# Side-chain replacements in a minibinder against an OsmC/Ohr family protein

The binder covered a mostly helical surface of its target, a bacterial OsmC/Ohr family protein, where nonpolar side chains and a tyrosine lay among lysines and aspartates. All structures and binding outcomes described here were computed, and none was measured.

Target sequence: MVEAKLKWTGGIRFEGESLFGHKIVTDGALSAGGDESGYKPTELLMFALAGCTGVDVVTILNKMRQEVTGIEIEVKGQQPEQFPKPFNRIEIKYTFRGKKLDRDKIKQAVHLSEEKYCSVSQTLKGIANIISTVEIIEE

Starting binder, 91 residues: SSSESFEQLQDMHRDLMAEAEDLIAEAHRREAADSDVFKDLAIMIDVLIEDMQMYVEDAGASDYEKREIEMMIQESRRILDRMAATVRRYQ

Here is the predicted structure of the unmutated complex.
């Protein structure tokens, strides 16, 4: 069971506490009547996707004995201009840094995350076209 | 790329199958399954399947080696299914 609880604090701002006791605040853009005092709700979905696949690729690459020294994950979601506005295209860019990284193993780790182990990716695939790219920077 | 040899893939397959059988048997005896431990082993088996598929797709694999690897992949997929069912039963 994965749960979340938010409490309204005025305006369009909400507060809550994560499973591990960390404060989370959501708010809206100024144009939407918010104060930009927290995360925009839609960006939290992009962070959730990046974080979920990030945990997977780190775990898998450690098992593949790849010595990764840096990982950056950028997620860009696209929406239609008119309601309803679900994310219908999501682009994930992985950047891996390290020495003697095996390109095929890196691609295998990303593939395993996206196709099997990333719950957020599996959830979103029903609605969104998810496209990933991999960049490897040798140090 | 740093590909495993056919003999290394056979050794890895044998070892992971034995470990998976032991984990399943222990879960049945205890009537409990730690899903994190099962997930960890499942990832190792999935990584092996990817390595075996890459070996078959590379030039130079003999007909004998291709047939042996296909059998090992099928065995690996069957045990993954049994591992998932074991976790589902005792969660």
């Amino acid at each position: 069971m994965v749960e979340a609880k938010l409490k309204w604090t005025g305006g369009i701002r909400f507060e809550g506490e994560s499973l591990f006791g960390h404060k989370i605040v959501t708010d809206g853009a100024l144009s939407a009547g918010g104060d930009e005092s927290g995360y925009k709700p839609t960006e939290l979905l992009m962070f959730a996707l990046a974080g979920c696949t990030g945990v997977d690729v780190v775990t898998i690459l450690n098992k593949m004995r790849q010595e990764v020294t840096g990982i950056e994950i950028e997620v860009k979601g696209q929406q239609p201009e008119q309601f309803p506005k679900p994310f219908n295209r999501i682009e994930i860019k992985y950047t891996f840094r390290g020495k003697k990284l095996d390109r095929d193993k890196i691609k295998q780790a990303v593939h395993l995350s996206e196709e099997k182990y990333c719950s957020v990716s599996q959830t979103l695939k029903g609605i969104a076209n998810i496209i990933s790219t991999v960049e490897i920077i040798e140090e | 790329s740093s590909s495993e040899s056919f003999e290394q893939l056979q050794d890895m397959h044998r070892d992971l199958m034995a470990e998976a059988e032991d984990l399943i048997a222990e879960a049945h005896r205890r009537e409990a399954a730690d899903s994190d431990v099962f997930k960890d082993l499942a990832i190792m088996i999935d990584v092996l399947i990817e390595d075996m598929q890459m070996y078959v797709e590379d030039a130079g694999a003999s007909d004998y080696e291709k047939r042996e690897i296909e059998m090992m992949i099928q065995e690996s997929r069957r045990i993954l299914d049994r591992m998932a069912a074991t976790v589902r039963r005792y969660q």

The binder's second helix lay across target residues I60, K63 and M64, and along a second stretch that included D104, Q108, L112, K116 and Y117. Every replacement was made in the binder, and each variant was built on and compared with the best design so far.

## D40N, D46N and V47A

This variant neutralized two aspartates and shortened a valine in helix 2. D40 had formed a salt bridge with target K63, and V47 had rested on M64. D46 had paired with target K116, touched L112 and hydrogen-bonded to Y117.

Together the replacements were predicted to impair binding. No reliable pose emerged, so lost charge pairing and reduced packing were plausible causes that could not be separated. The starting design was kept.

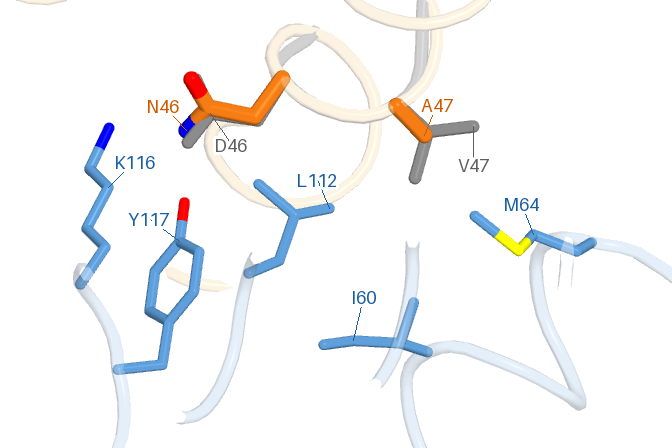
D46N and V47A are overlaid on the earlier pose near target M64, K116 and Y117, with old side chains gray, new ones orange and target residues blue. Dashes in these pictures mark polar contacts in a single prediction; the text counts only contacts that most of the models share.

## S35D and E50H

In helix 2, S35 had made no consistent target contact, while E50 had leaned on target Q108. The pair left predicted affinity about unchanged and was not retained. D35 found no partner, H50 still met Q108, and binder A42 gained packing against target Y117. Histidine apparently did much the same job as glutamate.

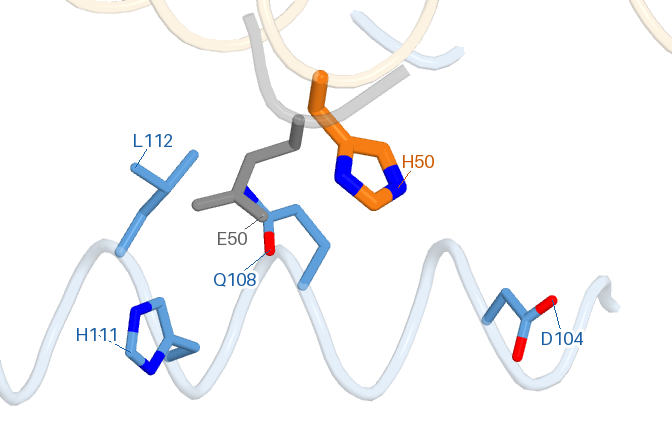
E50H is shown with target D104, Q108, H111 and L112.

## E57R

This replacement reversed the charge of a helix 2 residue that had no lasting contact with the target. Predicted binding was flat, and the starting design stayed. R57 also lacked a partner, which likely explained the result, although binder I43 lost its backbone hydrogen bond to target Y117.

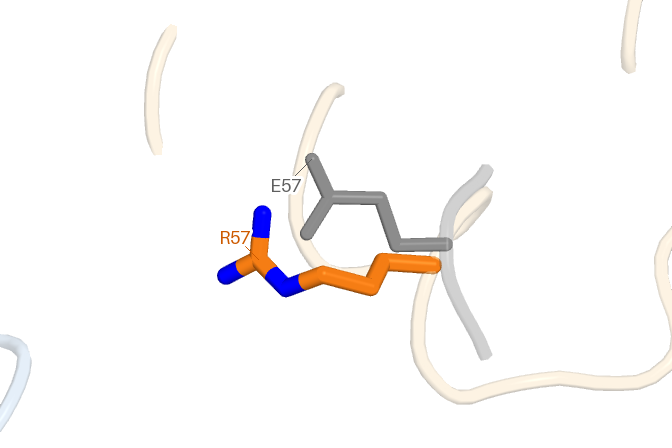
E57R is shown with the old binder overlaid on the new pose and no target residue near enough to draw.

## I43D, E50Q and L80W

I43 had sat against target I60, K63 and Y117, and E50 against Q108, while L80 in helix 3 had grazed K116. The variant was predicted to bind worse and was dropped. It could not be placed with confidence. A carboxylate among the nonpolar groups around position 43 was a likely liability, but its effect was not isolated.

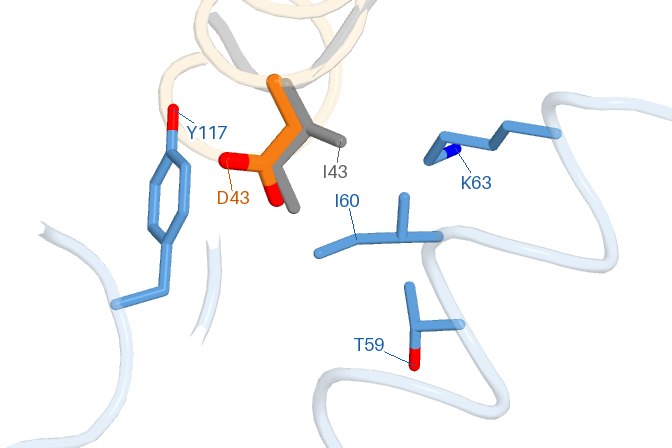
I43D is overlaid on the earlier pose beside target T59, I60, K63 and Y117.

## A42Y

This replacement enlarged a helix 2 alanine whose backbone had hydrogen-bonded to target Y117. It was expected to weaken binding and was set aside. The pose was uncertain, but there may have been too little room for a ring so close to Y117.

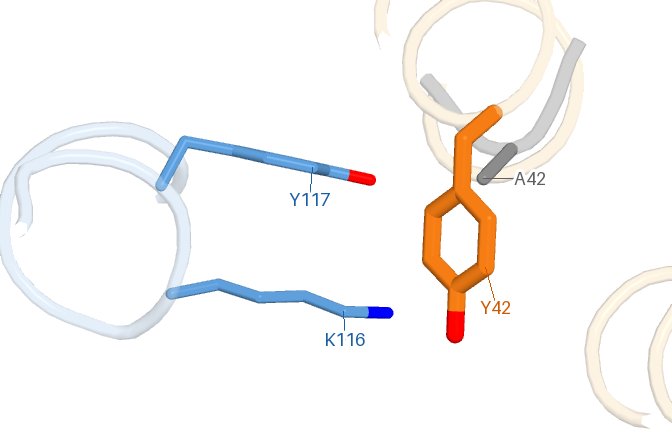
A42Y is shown beside target K116 and Y117.

## I43M and M44D

These replacements altered neighbors in helix 2. I43 had contacted target I60, K63 and Y117, and M44 had lain against K63. The pair raised predicted affinity greatly, and the variant became the best design so far.

M43 kept the isoleucine's contacts and also reached target D56 and T59, while D44 added a salt bridge to K63. Binder D40 gained a backbone hydrogen bond to that lysine, V47 packed against it, and M54 met target K105. The longer, flexible methionine likely fitted its site more fully, and aspartate complemented the lysine's charge, although neither replacement was tested alone.

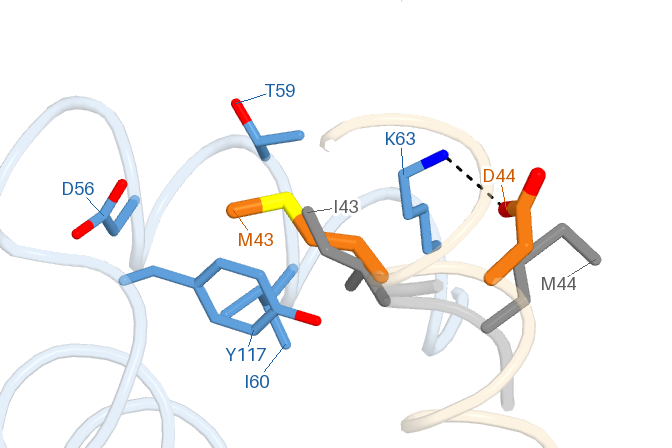
I43M and M44D are shown with target D56, T59, I60, K63 and Y117.

## S2W and L80T

In the best design so far, S2 in the N-terminal loop only brushed target K105, as L80 did K116. Computed binding stayed level, and neither replacement was kept. W2 made no stable contact and T80 remained marginal to K116, suggesting that both positions were peripheral.

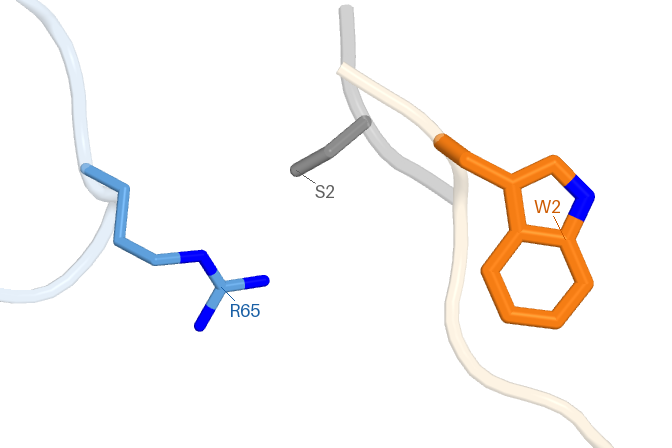
S2W is shown with target R65.

## E4Q

This replacement removed the charge from a loop glutamate that had paired with target R65. The variant was expected to bind no differently and was not adopted. Q4 lost the contact, so the salt bridge presumably contributed little, as is common for exposed pairs on flexible segments.

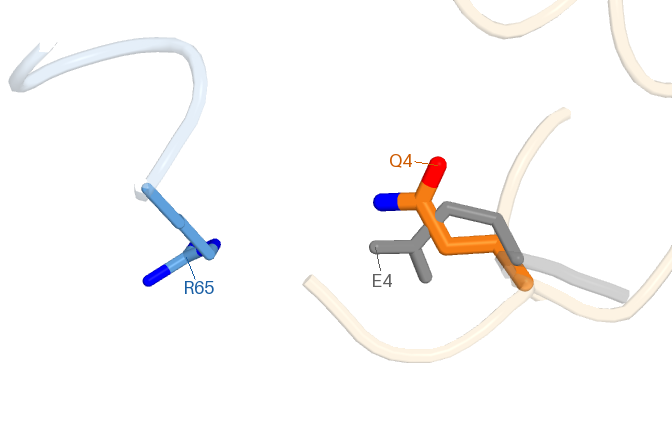
E4Q is shown near target R65.

## K39Y and M43V

K39 in helix 2 had formed a salt bridge with target D56 and touched Y117, while M43 had spanned D56, T59, I60, K63 and Y117. The replacements were predicted to impair binding severely and were discarded.

Y39 still touched Y117 but offered D56 a hydrogen bond in place of the salt bridge. V43 lost D56, T59 and the backbone hydrogen bond to Y117. The missing charge, the shorter reach or both could have been responsible.

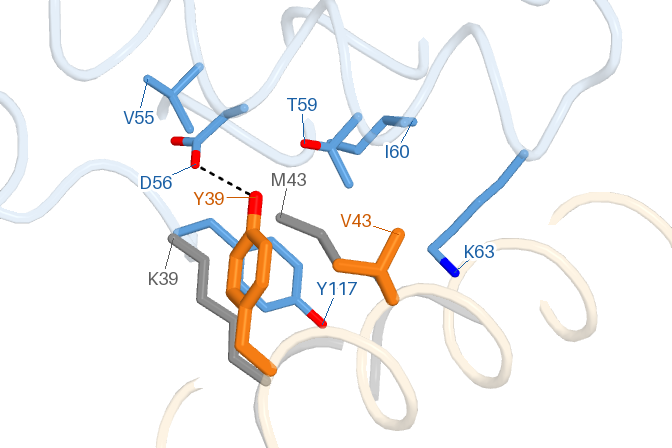
K39Y and M43V are shown with target D56, T59, I60, K63 and Y117.

## D40E and E50D

This variant lengthened one acidic side chain and shortened another. D40 had held target K63 through a salt bridge and a backbone hydrogen bond, and E50 had rested on Q108. Modelled affinity was essentially unchanged, and the pair was not carried forward.

E40 preserved both interactions, suggesting that the flexible lysine accommodated either length. D50 only skimmed target M64, K105 and Q108, and binder M54 lost its contact with K105.

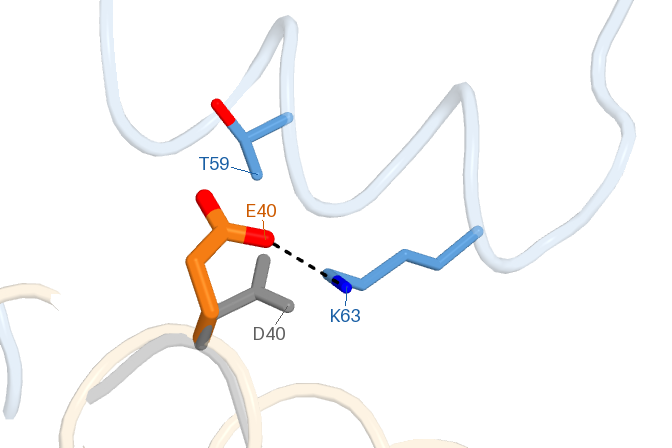
D40E is shown with target T59 and K63.

## D44N and E50D

Here the shorter acid at position 50, where glutamate had touched target Q108, accompanied neutralization of D44, which had paired with K63. The prediction was again for flat binding, so the best design so far stood.

N44 hydrogen-bonded to K63, and D50 stayed against Q108. Target K105 gained a salt bridge with binder D51 and lost contact with M54. The charge at position 44 seemed dispensable, unless the new pairing compensated for it.

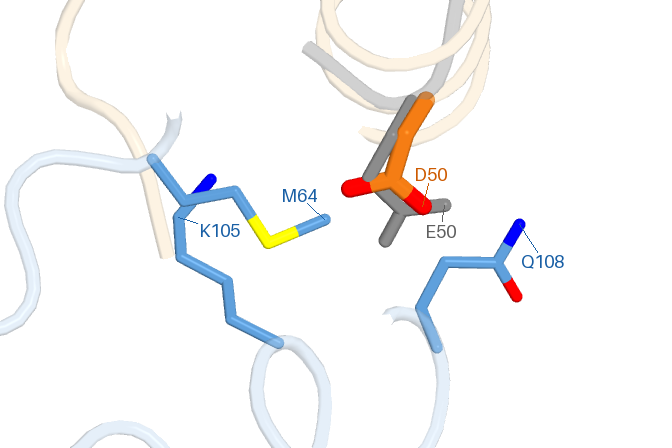
E50D is shown with target M64, K105 and Q108.

## E50F

An aromatic ring replaced the glutamate lying against target Q108. The variant was predicted to bind far better and became the best design so far.

F50 contacted target D104 and K105 as well as Q108, although binder M54 no longer met K105. These polar target residues carry methylene groups, and the broad nonpolar ring probably covered them better than histidine or the acids had.

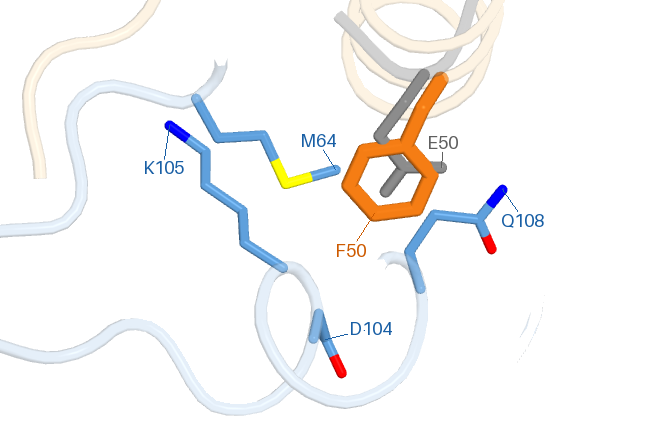
E50F is shown with target M64, D104, K105 and Q108.

## D44N, F50D and L80W

D44 had paired with target K63, F50 had covered D104, K105 and Q108, and L80 had lain at the edge of K116. The combination was predicted to reduce binding and was not kept.

Binder D50 and D51 formed salt bridges with K105, and W80 packed against K116 and Y117, hydrogen-bonding to the latter. N44 hydrogen-bonded to K63, while binder D40 lost its backbone bond there. The new contacts apparently did not make up for the phenyl ring, though the other replacements may have shared in the decline.

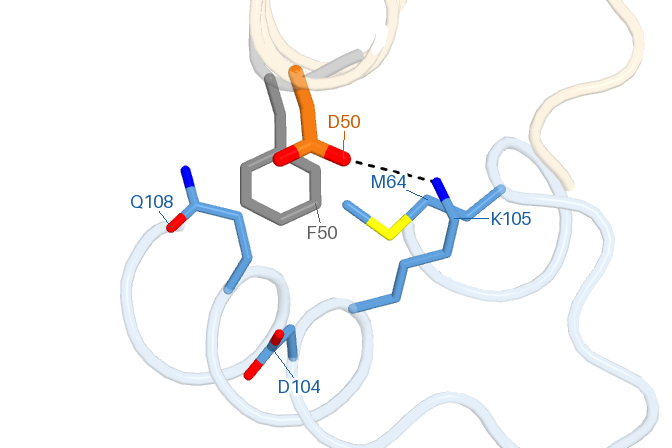
F50D is shown with target M64, D104, K105 and Q108.

## V47M and F50Y

Both replacements added bulk to helix 2, where V47 had touched target K63 and M64, and F50 had met D104, K105 and Q108. They lowered predicted affinity sharply and were dropped.

M47 kept the valine's partners and added a backbone hydrogen bond to Q108. Y50 contacted Q108 and target H111 but left D104 and K105. Binder D46 gained packing on target K116, but E4 lost its bridge to R65, M43 its contact with D56, and D44 its packing on K63. Such scattered changes suggested that one or both larger side chains had shifted the binder.

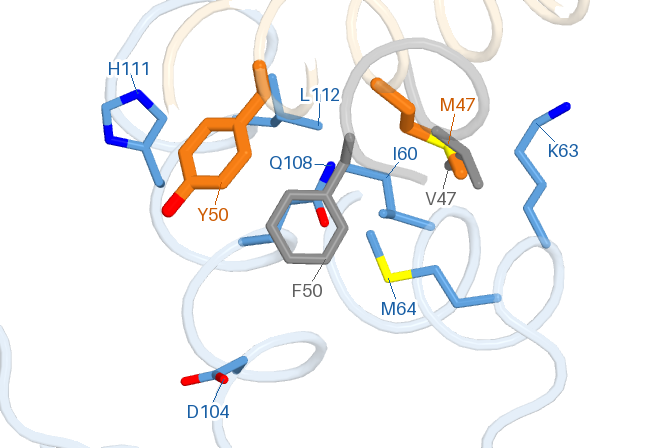
V47M and F50Y are shown with target K63, M64, D104, Q108 and H111.

## M43W

Tryptophan replaced the methionine lodged among target D56, T59, I60, K63 and Y117. Computed binding was far down, and methionine was retained. W43 touched the same residues but lost the backbone hydrogen bond to Y117. The contacts explained little else, though the rigid indole may have kept the helix from seating closely.

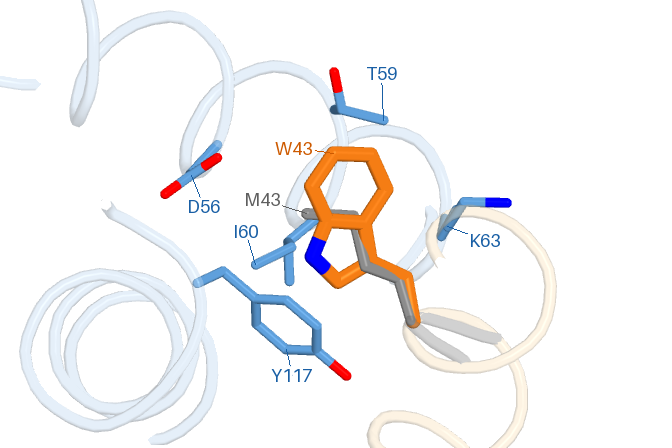
M43W is shown with target D56, T59, I60, K63 and Y117.

## E4F, A42S and E57R

E4 had paired with target R65, A42 had met Y117 through packing and a backbone hydrogen bond, and E57 had lacked a steady partner. The variant was predicted to bind better, and all three replacements were kept.

F4 lay against R65, S42 preserved the alanine's contacts, and R57 formed a salt bridge with target D104. That bridge or the aromatic contact with arginine may have supplied the gain. E57R alone had made no predicted difference in the starting design, so any benefit from it probably depended on other replacements.

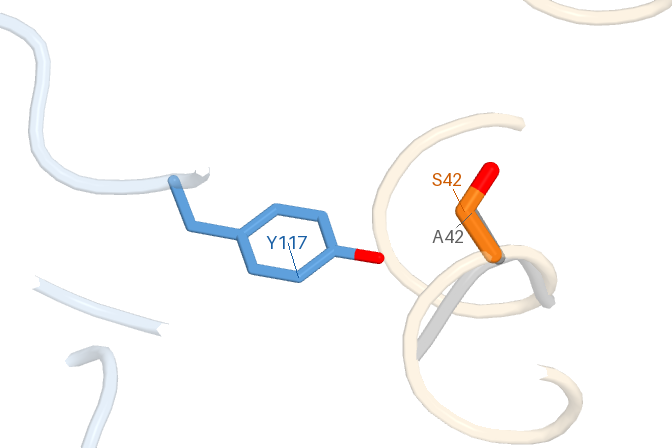
A42S is shown beside target Y117.

## The design with E4F, A42S, I43M, M44D, E50F and E57R

This last variant was the best overall. It was predicted to bind far better than the starting design, and its interface was modelled with confidence.

Final binder: SSSFSFEQLQDMHRDLMAEAEDLIAEAHRREAADSDVFKDLSMDIDVLIFDMQMYVRDAGASDYEKREIEMMIQESRRILDRMAATVRRYQ

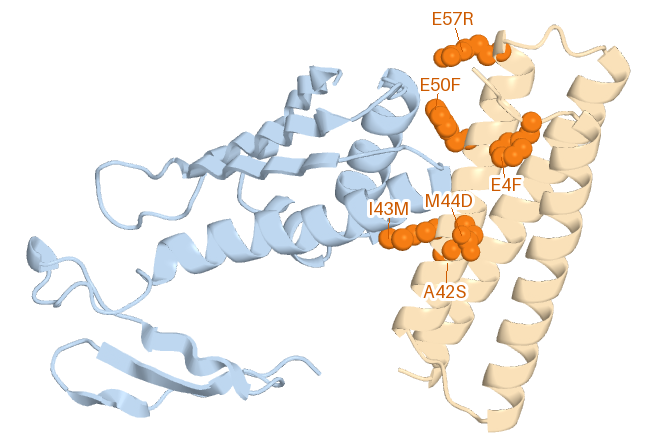
The final complex is shown with the target pale blue, the binder pale orange and side chains that differ from the start as orange spheres.

The predictions favored an interface carried by helix 2, with a flexible methionine at binder position 43 reaching from target D56 and T59 to Y117, and phenylalanine at 50 covering D104, K105 and Q108. Around these, they favored a small residue at 42 and valine at 47. The preferred design also matched the target's charges, with lysine at 39 facing D56, acids at 40 and 44 facing K63, aspartate at 46 facing K116 and arginine at 57 facing D104. Support for those pairings, for V47 and for F4 against target R65 came from combined replacements, and glutamate at 40 or asparagine at 44 appeared tolerable.

The clearest choices to avoid were tyrosine at 42 and tryptophan at 43. Less directly, the predictions disfavored a short or charged residue at 43, tyrosine at 39, giving up the phenyl ring at 50, enlarging 47 and 50 together, and neutralizing 40 and 46 while trimming 47.